The target is the UmuC domain of DNA polymerase IV 1 from Halalkalibacterium halodurans. The site is an extended surface of loops, strands and helices, faced by a 66-residue minibinder with three helices.

Target sequence: IFHVDMNSFYASVEMAYDPSLKGKAIAVAGSVKDRRGIVVTSSYEARAKGVRSPIPVWQALRKCPELILIPPNFDRYRSASQKIFSLLEEYTPLVEKVSIDEGYMDVTTTIKKVHPLELAKEIQQRILAEMDLPCSIGIAPNKFLAKMASDMKKPLGITVLRKRDIAEKLWSLPIEEMYGIG

Starting binder: QTRRERLRTMNPAERRDDEAIHRLRMKEMRVIRAEVTRVLREEGLGLSEREIRRQTRDYMPMQFGQ

Co-folded model of the target and the binder:
């Protein structure tokens, strides 16, 4: 199973659409005009300055005065998403769209002919080259581990998790979920 | 295809995996909703409760790609 998770999707799409934004601290937020809105997604440059979701726009501007605020452009995001999932479907018909920016691939048949790590590198590099969008890919025997794997290295991560890796790599994370009192 | 329809075609191991992912996503949504509401209430420059609820409602689909 591959889990494909786009990195800072809305911000990355805005930078792909307008290359003058590349390398800059940007954030997509819902109510930018009165500074009373909240940051939805920020570029990695903005995150380095402490601009994370969710923080208020006014606080984001205080932490990063050079921050470029962008209202959402959902037609752009939907168009990019459609291209990404069409690309994934070239490799297998077994693609599950979880959201606009993430999905699972069952590549069991495909990896009989191509090594899984080589396949993941190809997919990541094609999305980057063809669409200018970074993604992280988790490779694992099931969806749960694949999702965990994709979260471990961002941006442009490729992480393999096996069932035997749980005790060494993930043990500290499940304890809070196991005892999650809501 | 709905999650309910996908569940019908799964073996037991695939079903347990899908249920774990579903529970994880639901927990993440509850945690994020609470955090957004808290941030807007405590740091939102005097937003009314009505505005806090509206902004939280609009934020959640954007954050989860719905």
């Amino acid at each position: 199973i591959f889990h494909v998770d786009m990195n800072s999707f809305y911000a990355s799409v805005e930078m792909a659409y307008d290359p003058s934004l590349k390398g800059k601290a940007i954030a997509v937020a819902g109510s930018v005009k009165d500074r009373r809105g909240i940051v939805v997604t920020s570029s990695y440059e903005a995150r380095a300055k402490g601009v994370r979701s969710p923080i208020p726009v006014w606080q984001a501007l205080r932490k990063c005065p050079e921050l470029i605020l962008i209202p959402p452009n959902f037609d752009r995001y939907r168009s990019a998403s459609q291209k990404i999932f069409s690309l994934l479907e070239e490799y297998t018909p077994l693609v599950e769209k979880v959201s606009i920016d993430e999905g699972y691939m069952d590549v069991t048949t495909t990896i009989k002919k191509v090594h899984p790590l080589e396949l993941a590198k190809e997919i990541q590099q094609r999305i980057l080259a063809e669409m200018d969008l970074p993604c992280s890919i988790g490779i694992a025997p099931n969806k749960f581990l694949a999702k965990m794997a994709s979260d471990m290295k961002k941006p442009l991560g490729i992480t393999v998790l096996r069932k035997r890796d749980i005790a060494e790599k993930l043990w500290s994370l499940p304890i809070e979920e196991m005892y999650g009192i809501g | 295809q709905t999650r309910r329809e996908r569940l019908r075609t799964m073996n037991p191991a695939e079903r347990r995996d899908d249920e774990a992912i579903h529970r994880l996503r639901m927990k993440e949504m509850r945690v994020i909703r609470a955090e957004v509401t808290r941030v807007l209430r405590e740091e939102g420059l005097g937003l009314s409760e009505r505005e806090i609820r509206r902004q939280t409602r609009d934020y959640m689909p954007m954050q989860f790609g719905q």

All structures and binding effects described here are computed predictions, not measurements.

At the start, binder helix 2 sets D17, I21 and L24 against the target patch around K143 and F144. Farther along, binder V36, V39 and L40 join Y59 of helix 3 in covering target I38, P54 and P56, while binder M62 rests on target V40, P72 and F74. Each candidate is made from, and compared with, the current lead, initially this design.

## Candidate 1

What does D17->Y + L47->D + Q55->T do, spread over helix 2, the following loop and helix 3?

Result: The candidate is predicted to bind far worse and is dropped. In the current lead, D17 hydrogen-bonds to the backbone of target K143 and F144, L47 lies against target R36, and Q55 hydrogen-bonds to that arginine's backbone. The variant cannot be placed reliably, so its contacts are unknown, and no single substitution can be blamed.

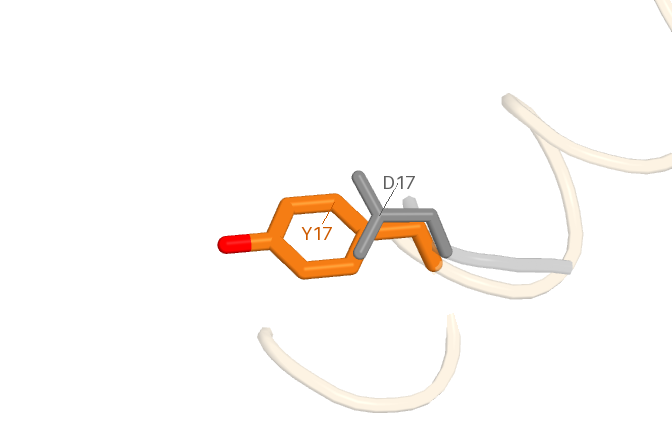
D17->Y with the old binder overlaid on the new pose, old side chain gray and new orange; target residues, blue elsewhere, are too distant to draw. Here and below, any dashes link polar atoms that lie close in one sampled model; some don't hold up in repeat predictions, and the text doesn't count them.

## Candidate 2

Does trading an acid for a hydrophobic side chain, E35->L in helix 2, matter?

Result: The prediction is about level, and E35 stays. Both side chains lean on target P54, which suggests that this contact needs only some aliphatic surface. Binder R6 loses its salt bridge to target E96 but finds one with target D106.

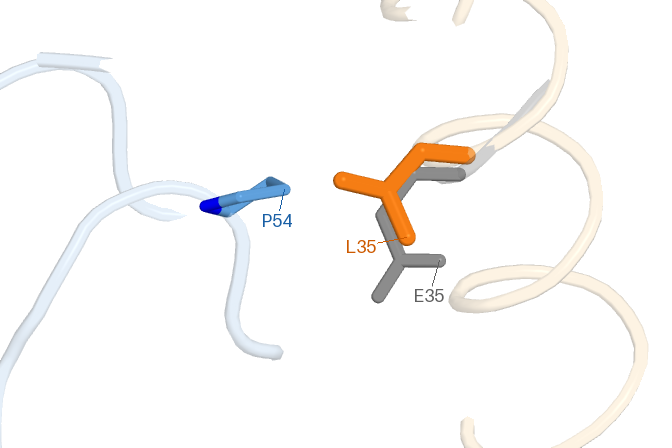
E35->L beside target P54.

## Candidate 3

How does D18->W + G44->E + Q63->H fare, in helix 2, the loop and helix 3 respectively?

Result: It comes out behind in the prediction and is set aside. Binder D18 forms a salt bridge with target K143, whereas tryptophan finds no lasting contact. Positions 44 and 63 contribute little contact before or after. Binder D17 also loses its hydrogen bond to the target K143 backbone, so a looser hold there is a plausible cause, though the substitutions are not tested separately.

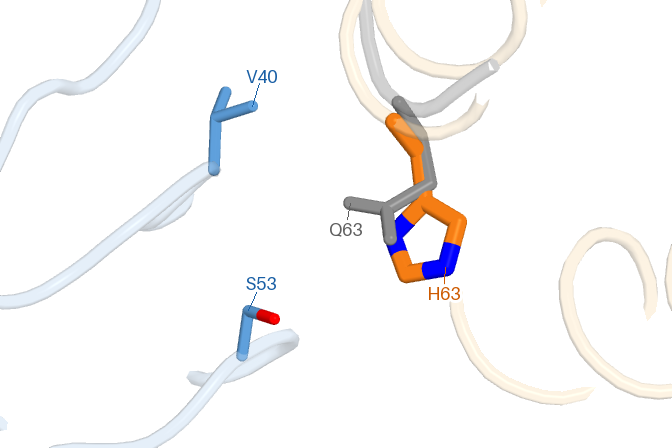
Q63->H with target V40 and S53.

## Candidate 4

What happens when R54->Q removes a positive charge from helix 3?

Result: Predicted binding is essentially unchanged, so R54 remains. The arginine only grazes target S31 and the glutamine has no stable partner, so there is apparently little to lose.

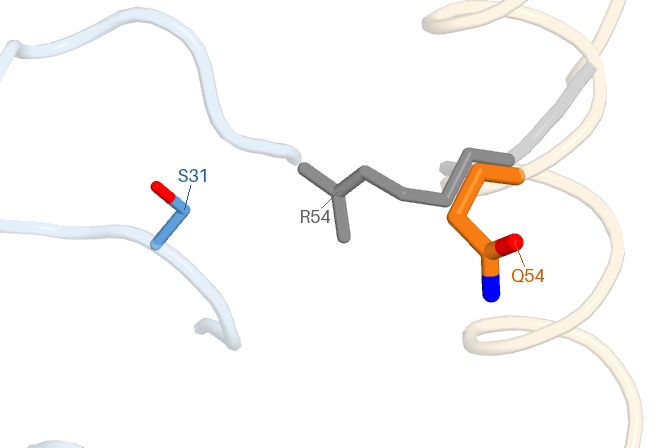
R54->Q near target S31.

## Candidate 5

What follows from one substitution in each helix, R6->H + L24->T + Q55->Y?

Result: The set is computed to be strongly unfavorable and is discarded. It replaces the arginine paired with target E96, the leucine covering target F144 and the glutamine bonded to the backbone of target R36. No trustworthy arrangement of the complex emerges, so the damage cannot be divided among the substitutions.

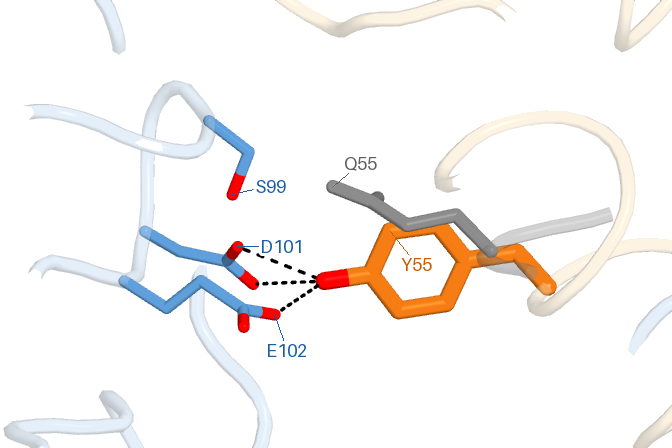
Q55->Y with the old binder overlaid on the new pose, alongside target S99, D101 and E102.

## Candidate 6

Does adding a side chain in the C-terminal tail, G65->N, help or hurt?

Result: This variant is predicted to bind worse, and glycine stays. The asparagine keeps the backbone hydrogen bond to target I100 and adds hydrogen bonds to target Y10 and D101. Meanwhile, binder D17 loses its bonds to the backbone of target K143 and F144. Accommodating the new side chain may shift the binder, so that a local gain costs more elsewhere.

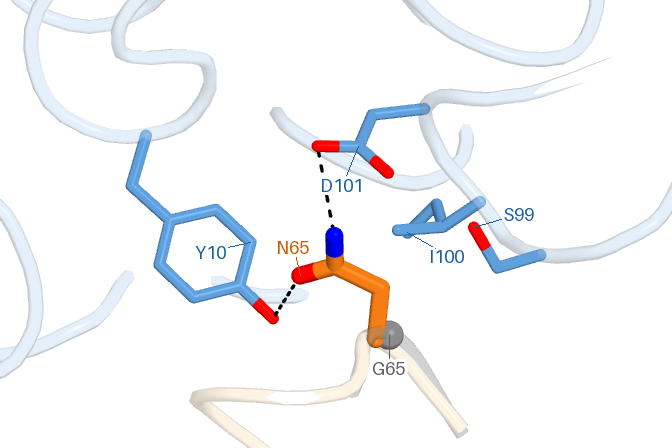
G65->N among target Y10, S99, I100 and D101.

## Candidate 7

How does an aromatic ring in helix 2, I21->F, affect the design?

Result: It comes out far behind in the prediction and is not kept. Isoleucine nestles against target K143, F144 and K147. Phenylalanine retains K143 but exchanges the others for target V98 and Y104, and binder D17 again loses its hydrogen bonds to the target backbone. The ring is probably too bulky to let this part of the helix sit as before.

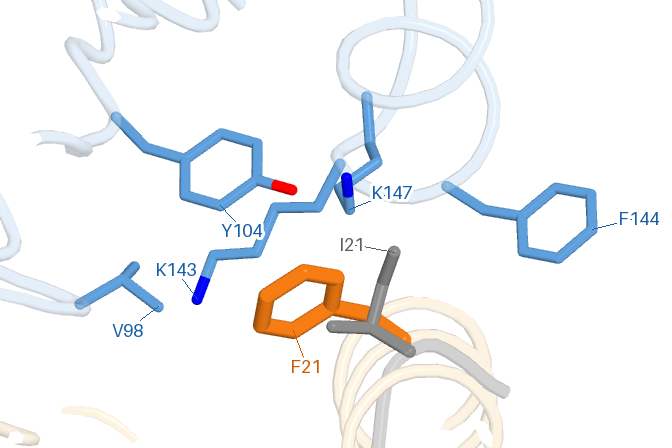
I21->F with target V98, Y104, K143, F144 and K147.

## Candidate 8

What is the effect of R15->K + I21->V + K27->H, all in helix 2?

Result: The candidate is predicted to bind better and becomes the current lead, carrying all three substitutions forward. Valine still touches target K143 and F144, while binder D18 gains packing against K143, and binder R25 and V39 reach target V98 and I55 respectively. Position 15 has no consistent contact, and position 27 only brushes the target. The smaller valine may let the helix settle better, but no variant isolates it.

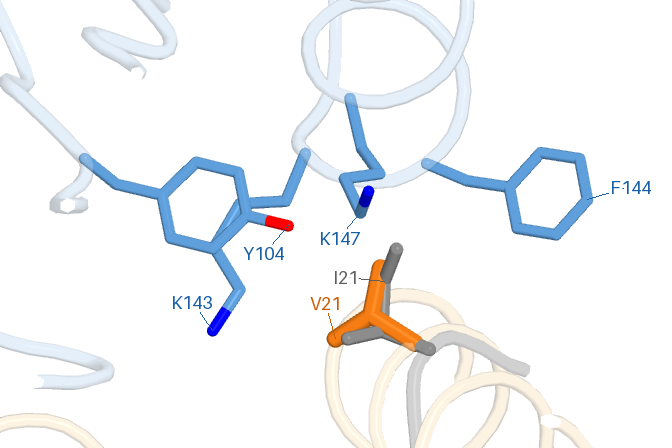
I21->V with target Y104, K143, F144 and K147.

## Candidate 9

Does Q1->V, at the binder's N-terminus, make a difference?

Result: It is computed to be roughly neutral, and Q1 is retained. Glutamine skims target L94, whereas valine makes a backbone-to-backbone hydrogen bond with target V95. Binder V36 and V39 lose contact with target I38 and I55 respectively, which may offset the gain.

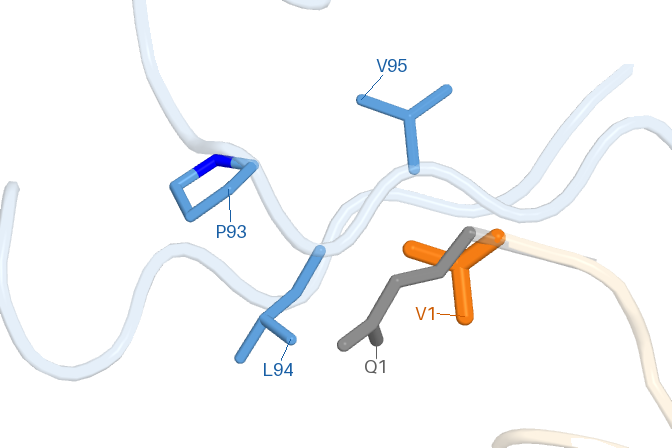
Q1->V beside target P93, L94 and V95.

## Candidate 10

Where does R3->L + H27->F + Q63->R, spanning all three helices, leave the design?

Result: It ends up about even in the prediction, so the current lead stands. Position 3 still lacks a lasting contact. The other two, previously marginal, now engage: F27 lies against target Y179, and R63 hydrogen-bonds to the backbone of target Y179 and G180. Binder R6 loses its salt bridge to target E96, so either the changes cancel or these contacts count for little.

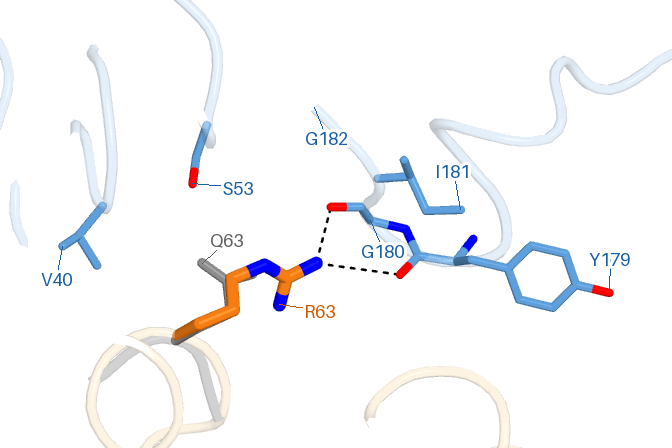
Q63->R with target V40, S53 and Y179 through G182.

## Candidate 11

What does a positive charge in helix 2, H27->R, do on its own?

Result: Predicted binding hardly moves, and H27 stays. Histidine makes glancing contact with target Y179, while arginine reaches target I181 and forms a salt bridge with target E177. The bridge from binder R6 to target E96 disappears, so one ion pair may simply replace another.

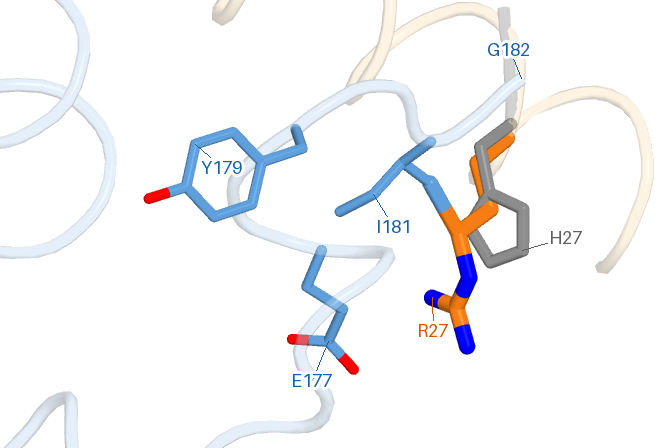
H27->R with target E177, Y179, I181 and G182.

## Candidate 12

How does the design respond to P61->A in helix 3?

Result: The substitution is computed to be favorable and joins the current lead. Proline scarcely meets target Y10, and alanine has no regular contact, but nearby residues gain. Binder M62 now packs against Y10, Q63 hydrogen-bonds to the backbone of target V40, and Q66 hydrogen-bonds with target K97. Proline lacks the amide hydrogen used in helical bonding, so replacing it plausibly lets the helix end and tail fit better.

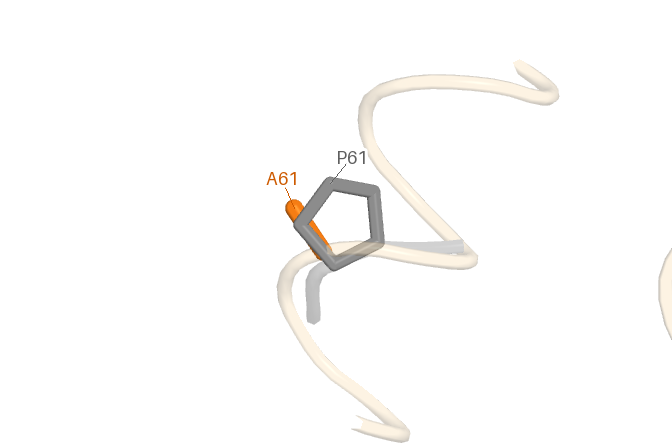
P61->A, with no target residue near enough to draw.

## Candidate 13

What comes of G46->Q, in the loop between helices 2 and 3?

Result: It comes out slightly ahead in the prediction and is carried forward. Either residue makes a backbone hydrogen bond with target R36. Binder L45 gains contact with target P56, and binder R25 gains a hydrogen bond to the backbone of target V98. Glutamine may steady the loop, since its own contacts do not explain the small gain.

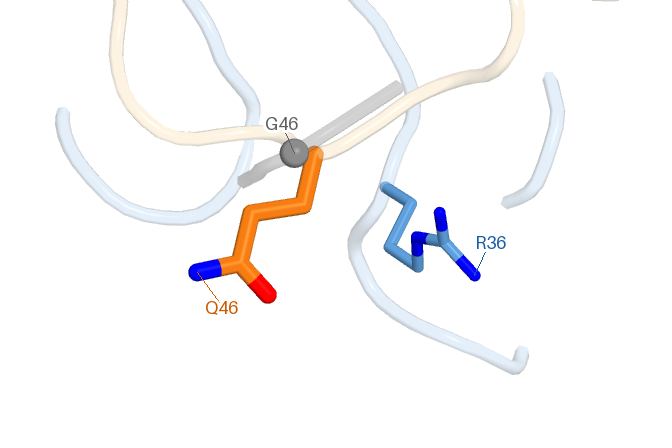
G46->Q beside target R36.

## Candidate 14

What changes when Q55->E turns an amide in helix 3 into an acid?

Result: The variant is predicted to bind about as well, and Q55 remains. The hydrogen bond to the backbone of target R36 gives way to one with target S31. Glutamate lacks glutamine's side-chain hydrogen-bond donor, but finding another partner may compensate.

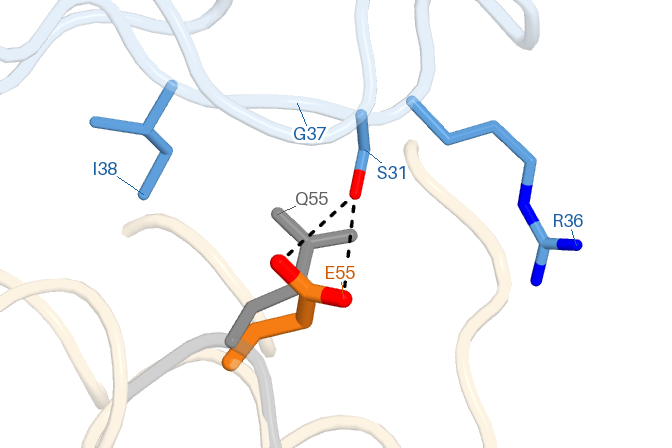
Q55->E with target S31, R36, G37 and I38.

## What the predictions favor

The best design carries R15->K + I21->V + K27->H + G46->Q + P61->A. It is predicted to bind far better than the start, with a confidently modelled interface.

Final binder: QTRRERLRTMNPAEKRDDEAVHRLRMHEMRVIRAEVTRVLREEGLQLSEREIRRQTRDYMAMQFGQ

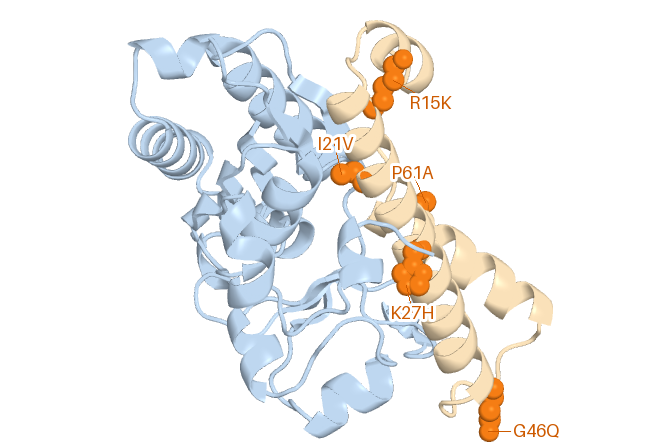
The whole final complex, target pale blue and binder pale orange, with side chains that differ from the start as orange spheres.

Around target K143 and F144, the predictions favor aspartate at binder position 17 to accept backbone hydrogen bonds, an acid at 18 to pair with the lysine, a compact aliphatic residue at 21 and leucine at 24. D17 is never changed alone, but it loses backbone bonding in every losing candidate that can be reliably placed.

Along the target's loops, the favored design keeps hydrophobic binder residues V36, V39, L40, L45 and Y59 over target I38, P54, P56 and W58, with binder L47 and a polar residue at 55 near target R36. Binder M62 covers target Y10, V40, P72 and F74. The predictions prefer alanine to proline at binder position 61, glycine to asparagine at 65 and, slightly, glutamine to glycine at 46.

Binder positions 1, 3, 27, 35 and 54 tolerate the substitutions tried. What the predictions disfavor is aromatic bulk at 21, replacing several interface residues at once, and adding contacts at the expense of the hold on target K143 and F144.